Engineering a nanobody against a bacterial DUF2384 protein

The target was a bacterial DUF2384 domain-containing protein, or possibly one domain of it, with this sequence: MAWRVVEHQDQVWKVSVAAERCANMTLWQLVLAFRSAGPESTAFWKPYPLQSSSKSSLFAEAERISDDRIAELLAEHVD

The binder was a 123-residue nanobody that began as: QVQLVETGGGLVQAGGSLRLSCAASGSTSGIRVMGWFRQAPGKEREFVATISWRRGRPYYADSVKGRFTISRDNGKNMVYLQMHSLKPEDTAIYYCAAFVRRGRGSTRTDEYWGQGTQVTVSS

The predicted pose of the binder on its target:
């Protein structure tokens, strides 16, 4: 299941959240995964500047990211 | 808020053709994209084709390009999938999906799914 679904330039993109260990191994870094639902089965990953000591807190904080910010990050990559 | 009903599935021999239809009802004014996804036994649901609602711009999975055609009728809130040159690997439950904007100007959508229609292609 996608965390969020956005439409950009007549295509649907599914956005998911993931966590990656920071280099110091004490924090989790939020990573956004974008995958096109179209024939350009392209996927890319983008670190988001959000860290937390636990995955659950990280994902809870991620819910505050605005839809506009997600759309902007997508547009920056694909445009 | 949006209900989707698929029709047109069935049993067909390899090389044959089928046309799937999907009717959207309810709060349809916000539909941005509609399309078809499929799920074979033991596999994840996969993209088949989408069409943008306003501009009618289609997109296809590589595995169906050239064989399937998606189209829509905005006036009837219908989307269609014309399938030709069917292969046994096209056997799956085909689901209609609609991606509906959350609000005016929003890029974020909610996804709605139909119950699915079975397509079985025998060799």
């Amino acid at each position: 299941m996608a965390w969020r679904v956005v439409e950009h330039q007549d295509q649907v993109w599914k956005v998911s959240v993931a966590a990656e260990r920071c280099a110091n191994m004490t924090l989790w870094q939020l990573v956004l995964a974008f995958r096109s639902a179209g024939p350009e089965s392209t996927a890319f990953w983008k670190p988001y500047p959000l860290q937390s000591s636990s995955k659950s807190s990280l994902f809870a904080e991620a819910e505050r990211i605005s839809d506009d910010r997600i759309a902007e990050l997508l547009a920056e990559h694909v445009d | 808020q949006v209900q989707l009903v698929e029709t047109g599935g069935g049993l067909v021999q390899a090389g044959g053709s089928l046309r799937l239809s999907c009717a959207a009802s309810g709060s349809t004014s916000g539909i941005r994209v509609m399309g078809w996804f499929r799920q074979a036994p033991g596999k994840e649901r996969e993209f088949v084709a989408t069409i943008s609602w306003r501009r009618g711009r289609p997109y296809y999975a590589d595995s169906v390009k050239g064989r399937f055609t998606i189209s829509r009728d905005n006036g009837k809130n219908m989307v269609y999938l014309q399938m030709h040159s069917l292969k046994p690997e096209d056997t799956a439950i085909y689901y209609c999906a609609a991606f509906v904007r959350r609000g005016r100007g929003s890029t974020r959508t909610d996804e709605y799914w139909g119950q699915g229609t079975q397509v079985t292609v025998s060799s």

The site centered on the target's strands from Trp3 to Glu7 and from Gln11 to Lys14, joined by a turn at Gln9 and Asp10. It also took in a loop from Ala37 to Pro39 and a helix bearing Asp67, Asp68 and Ala71. Residues are numbered sequentially along each chain, without an antibody scheme. All structures and binding outcomes were predictions, with no experimental measurements behind them. Each mutant was made from, and compared with, the best design so far, called the baseline.

The first mutant carried R57Y in CDR2, where the arginine had rested against target Asp10. Introduced into this binder, the change was a predicted setback for binding. The model could not place the mutant reliably, so the tyrosine's contacts were unknown. Removing a positive charge beside an acidic residue may have been the cost.

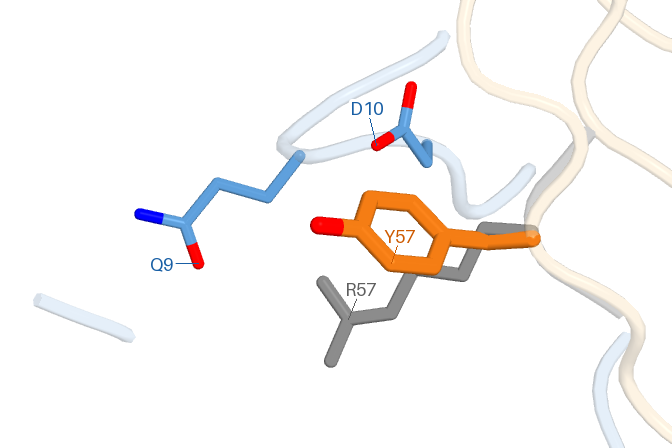
R57Y is shown near target Gln9 and Asp10, with the old side chain gray, the new one orange and target residues blue. These views use one predicted model apiece and draw its polar contacts as dashes; the text goes by what most predictions agree on, which may be fewer bonds.

The next mutant combined Y59K in CDR2 with T107I and R108F in CDR3. Tyr59 had touched target Gln11, while Thr107 had met target Ala71 and shared a backbone hydrogen bond with Glu7. Arg108 had lain against target Arg4 and formed a salt bridge with Asp67. Owing to these changes, the modelled complex weakened greatly and had no dependable arrangement. Loss of the salt bridge was one plausible cause, though the three effects could not be separated.

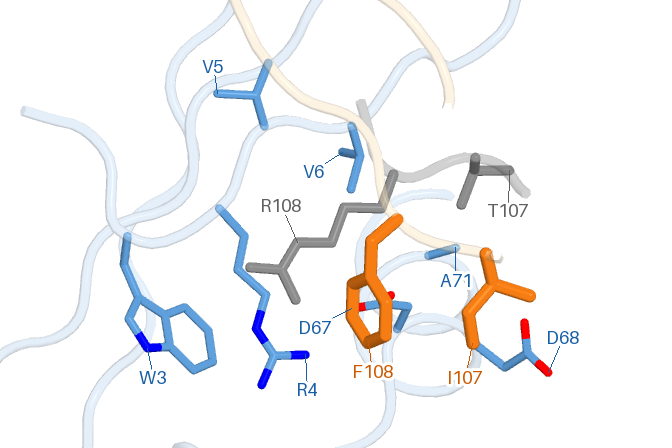
R108F and T107I are overlaid on the baseline pose, beside target Arg4, Asp67 and Ala71.

E111D shortened a CDR3 glutamate that had only grazed target Val5 and Lys14. With this change, the binder's predicted hold on the target loosened. No trustworthy pose emerged to explain why. Aspartate keeps the negative charge, so its shorter reach toward the lysine may have mattered.

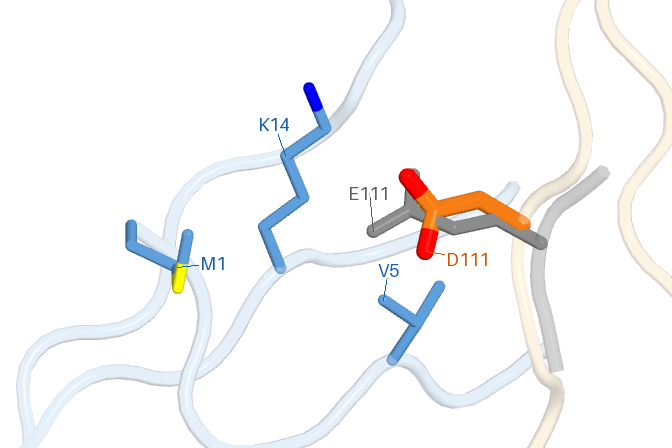
E111D is shown with target Met1, Val5 and Lys14.

R108H replaced only the CDR3 arginine that had paired with target Asp67 and leaned on Arg4. The binder bearing it was predicted to underperform the baseline by a wide margin, and its placement was uncertain. Histidine is shorter and mostly uncharged at neutral pH, so it probably could not sustain the salt bridge.

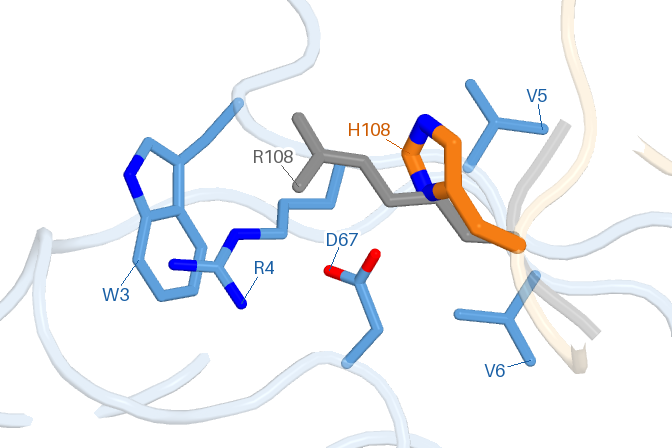
R108H is shown with target Trp3 through Val6 and Asp67.

R32Y, R57N and E111A together altered all three CDRs. Arg32 in CDR1 had formed a salt bridge with target Glu7, Arg57 had touched target Asp10, and Glu111 had brushed target Val5 and Lys14. This mutant was computed to be a far worse binder than the baseline. Its contacts could not be established, but removing three charges, each near an opposite charge on the target, probably eroded the attraction.

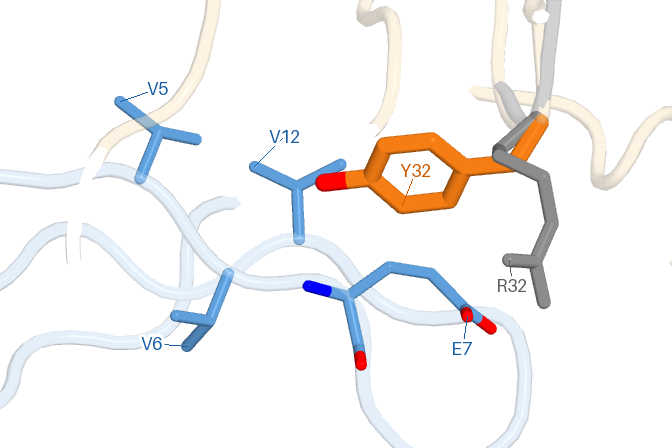
R32Y is overlaid on the baseline pose, beside target Val5, Val6, Glu7 and Val12.

Y59F removed the hydroxyl from the CDR2 ring that lay against target Gln11. In predicted binding, it made the nanobody superior to the baseline, and it was carried forward. Phe59 kept the Gln11 contact and added target Asp10 and Pro39. Without a polar tip to accommodate, the ring may have settled more closely between the turn and the neighboring loop.

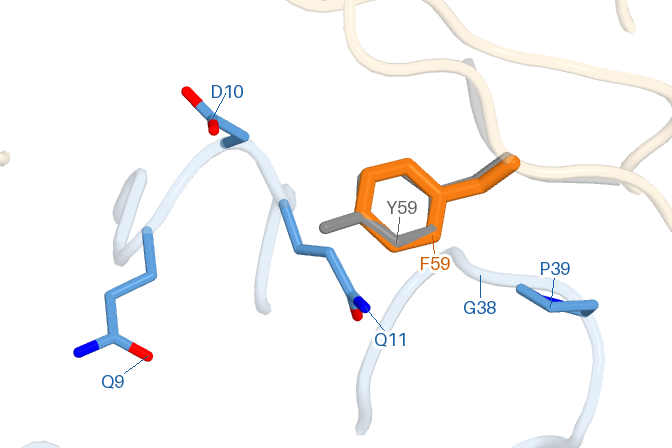
Y59F is shown with target Gln9 through Gln11, Gly38 and Pro39.

R55G deleted a CDR2 side chain that had packed against target Asp10 and formed a salt bridge with it. Introduced into the new baseline, it was a large setback for predicted binding. Gly55 made no lasting contact, and binder Arg32 also lost its packing against target Glu7. The bridge to Asp10 therefore seemed to steady the interface beyond its own position, although glycine's flexibility could also have unsettled the loop.

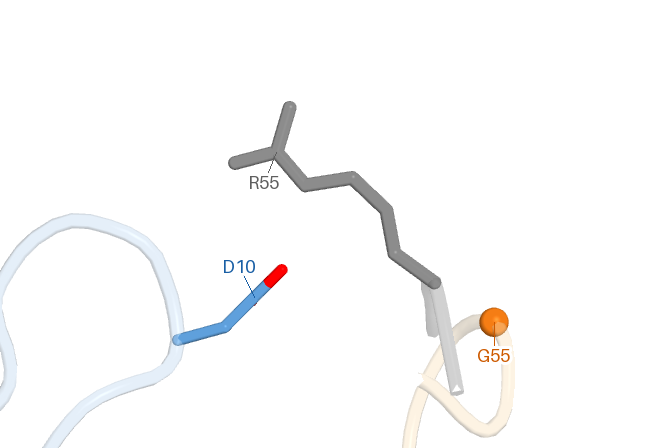
R55G is shown with target Asp10.

Another mutant joined S52P and the reversion F59Y in CDR2 with R108E in CDR3. Ser52 had hydrogen-bonded to target Asp10, Phe59 had touched target Asp10, Gln11 and Pro39, and Arg108 had paired with target Asp67. Owing to this combination, the predicted complex weakened sharply, leaving no reliable geometry. Glutamate would be expected to repel Asp67, and proline lacks serine's hydroxyl, but no single change could be blamed.

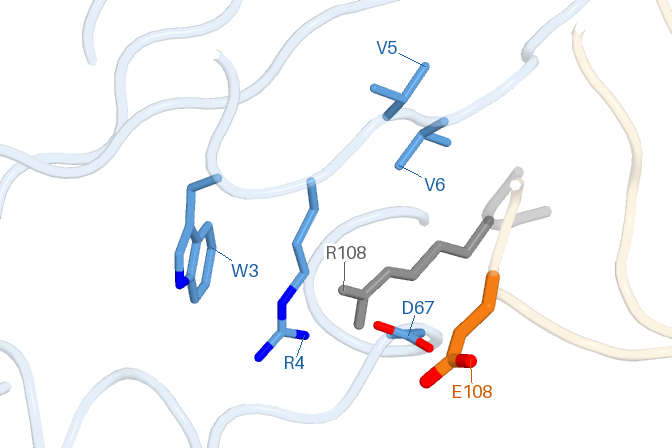
R108E is overlaid on the baseline pose, beside target Trp3 through Val6 and Asp67.

R57S and F59W in CDR2 were tried with F99M in CDR3. Arg57 and Phe59 had both met the target around Asp10, while Phe99 had covered target Val5 and Val12. With these changes, the modelled hold loosened greatly, and the binder's position became unclear. The lost charge, the bulkier ring at 59 and the missing ring over the valines could each have contributed.

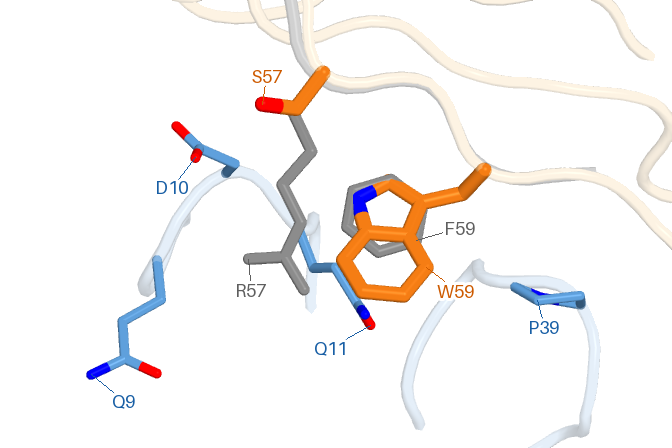
F59W and R57S are overlaid on the baseline pose, beside target Gln9 through Gln11 and Pro39.

F59I put a branched aliphatic side chain in place of the ring touching target Asp10, Gln11 and Pro39. The binder bearing it underperformed the baseline in the prediction. Ile59 reached only Gln11, and binder Arg57 no longer packed against target Asp10. Hydrophobicity alone was apparently insufficient here, and the length and flat face of phenylalanine seemed to fit better.

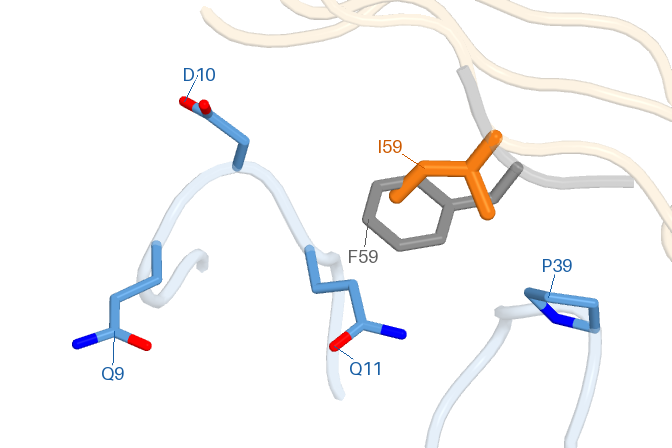
F59I is shown with target Gln9, Asp10, Gln11 and Pro39.

R32N exchanged the CDR1 arginine paired with target Glu7 for a short, neutral amide. Against this target, the mutant was predicted to be a worse binder than the baseline. Asn32 still touched Glu7 but could not form the salt bridge. Binder Arg57 gained a hydrogen bond to the backbone of target Gln9, which apparently did not make up for the lost charge pair.

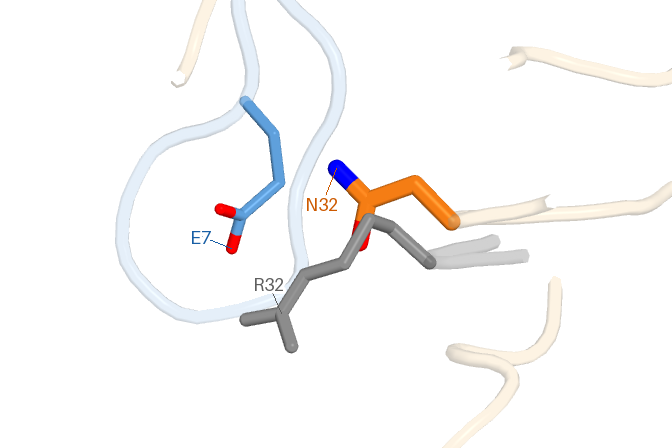
R32N is shown with target Glu7.

E111W placed a large aromatic group in CDR3, where glutamate had made glancing contact with target Val5 and Lys14. In terms of computed binding, it made the nanobody far inferior to the baseline. The model gave no credible pose from which to read contacts. The indole may have crowded the target's strands while also removing a charge complementary to Lys14.

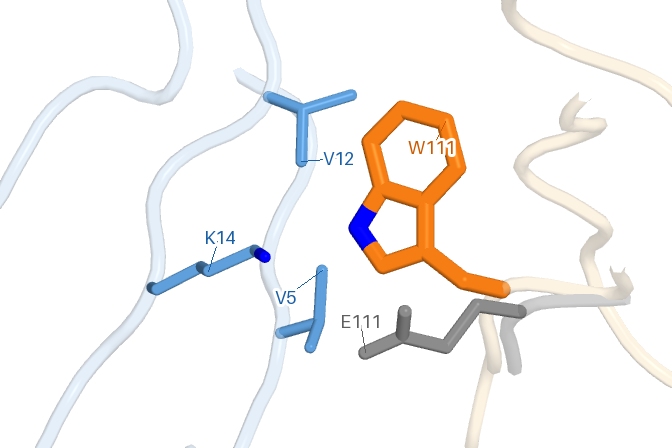
E111W is overlaid on the baseline pose, beside target Val5, Val12 and Lys14.

T109L changed a CDR3 residue that had engaged target Val5 through a hydrogen bond between their backbones. Introduced into this binder, it was a predicted improvement, and the mutant became the baseline. Leu109 preserved the bond and also packed against target Val5, Val6 and Glu7. The larger nonpolar side chain probably helped by burying more of a strand that the backbone already held.

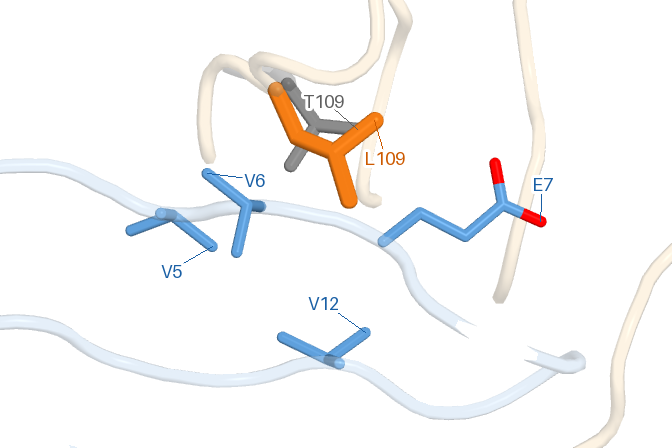
T109L is shown with target Val5, Val6, Glu7 and Val12.

E111R reversed the charge of Glu111, which in this baseline formed a salt bridge with target Lys14. Owing to the reversal, the modelled complex weakened. Arg111 sat close to the lysine, presumably turning attraction into repulsion. Together with the aspartate and tryptophan mutants, this suggested that the position needed both a negative charge and enough length to deliver it.

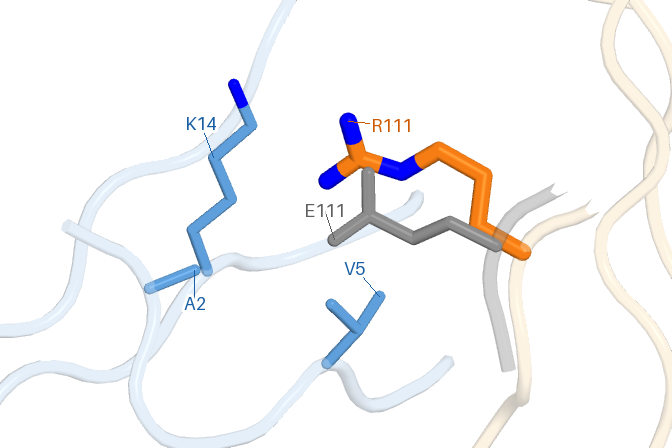
E111R is shown with target Ala2, Val5 and Lys14.

S52R put a long, positive side chain where a small CDR2 serine had nestled against target Asp10. With this change, the binder's predicted hold loosened greatly. Yet Arg52 formed salt bridges with both target Glu7 and Asp10, so the contacts did not explain the result. One possibility was crowding or competition with binder Arg32 and Arg55, which already served those acids.

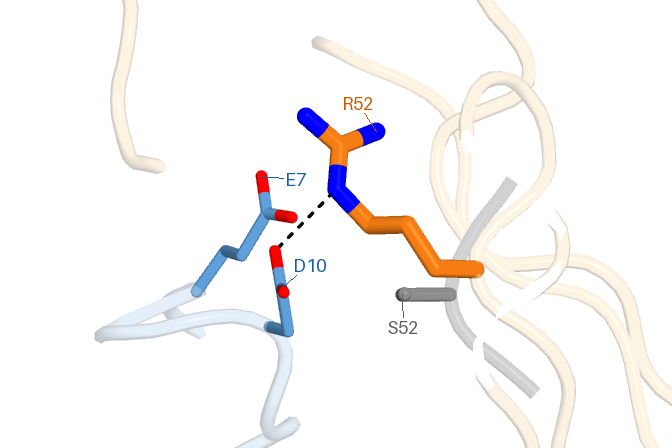
S52R is shown with target Glu7 and Asp10.

R57Y in CDR2 was then combined with F99Y and T107P in CDR3. In this baseline, Arg57 had a salt bridge to target Asp10 and a hydrogen bond to the Gln9 backbone. Phe99 lay over target Val5 and Val12, while Thr107 touched target Ala71 and bonded to the Glu7 backbone. The binder bearing all three changes was predicted to outperform the baseline, and they were kept.

Tyr57 still rested on target Asp10 but lost both polar links, and Tyr99 covered the same valines. Pro107 retained the backbone bond, which proline can accept through its carbonyl, and touched target Asp67 and Asp68 as well as Ala71. Broader helix contact and a stiffer CDR3 might have helped, but no mutant isolated that effect. R57Y alone had been unfavorable in the starting design, so either its cost was outweighed or its effect depended on the surrounding residues.

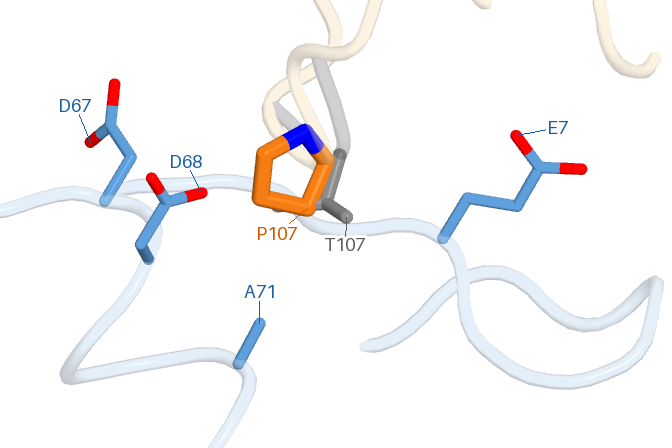
T107P is shown with target Glu7, Asp67, Asp68 and Ala71.

L109S substituted a small polar residue for the CDR3 leucine lying along target Val5, Val6 and Glu7. The mutant was computed to be a worse binder than the baseline. Ser109 kept the backbone hydrogen bond to Val5 but lost the packing. This matched the earlier comparison with threonine and supported the inference that leucine's nonpolar bulk was useful.

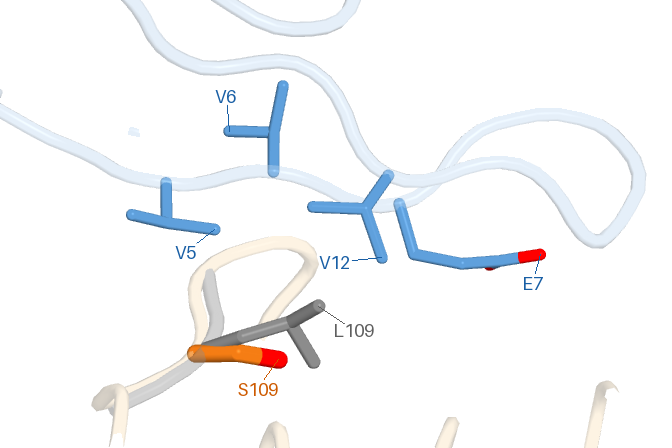
L109S is shown with target Val5, Val6, Glu7 and Val12.

The best design overall carried R57Y, Y59F, F99Y, T107P and T109L. It was predicted to bind far better than the starting nanobody, with a confidently modelled interface. Its sequence was: QVQLVETGGGLVQAGGSLRLSCAASGSTSGIRVMGWFRQAPGKEREFVATISWRRGYPFYADSVKGRFTISRDNGKNMVYLQMHSLKPEDTAIYYCAAYVRRGRGSPRLDEYWGQGTQVTVSS

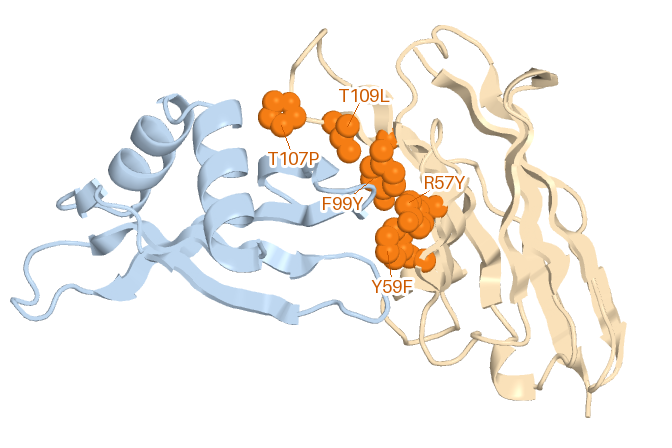
The final complex is shown with the target pale blue, the binder pale orange and the side chains that differ from the start as orange spheres.

Taken together, the predictions favored a binder that answered this target's charges at specific places: Arg32 for target Glu7, Arg55 for target Asp10, Arg108 for target Asp67, and Glu111 for target Lys14. They also favored a small Ser52 able to hydrogen-bond to target Asp10, and a plain phenyl ring at binder position 59 beside target Asp10 and Gln11. In CDR3, the preferred design bonded its backbone to target Val5 and Glu7, laid Leu109 along that strand and kept an aromatic ring at 99 over target Val5 and Val12. Pro107, facing the helix, was supported only in company with Tyr57 and Tyr99. Binder Val33 on target Val12 and framework Phe47 on the target's Ala37 to Pro39 loop completed the interface, though neither was varied.

The predictions argued against removing or reversing the paired charges, shortening or enlarging Glu111, replacing the ring at 59 with isoleucine, or leaving a small polar residue at 109. They also disfavored an extra arginine at 52, even though it formed salt bridges. What they rewarded was closer packing around the charge pairs and backbone bonds already in place.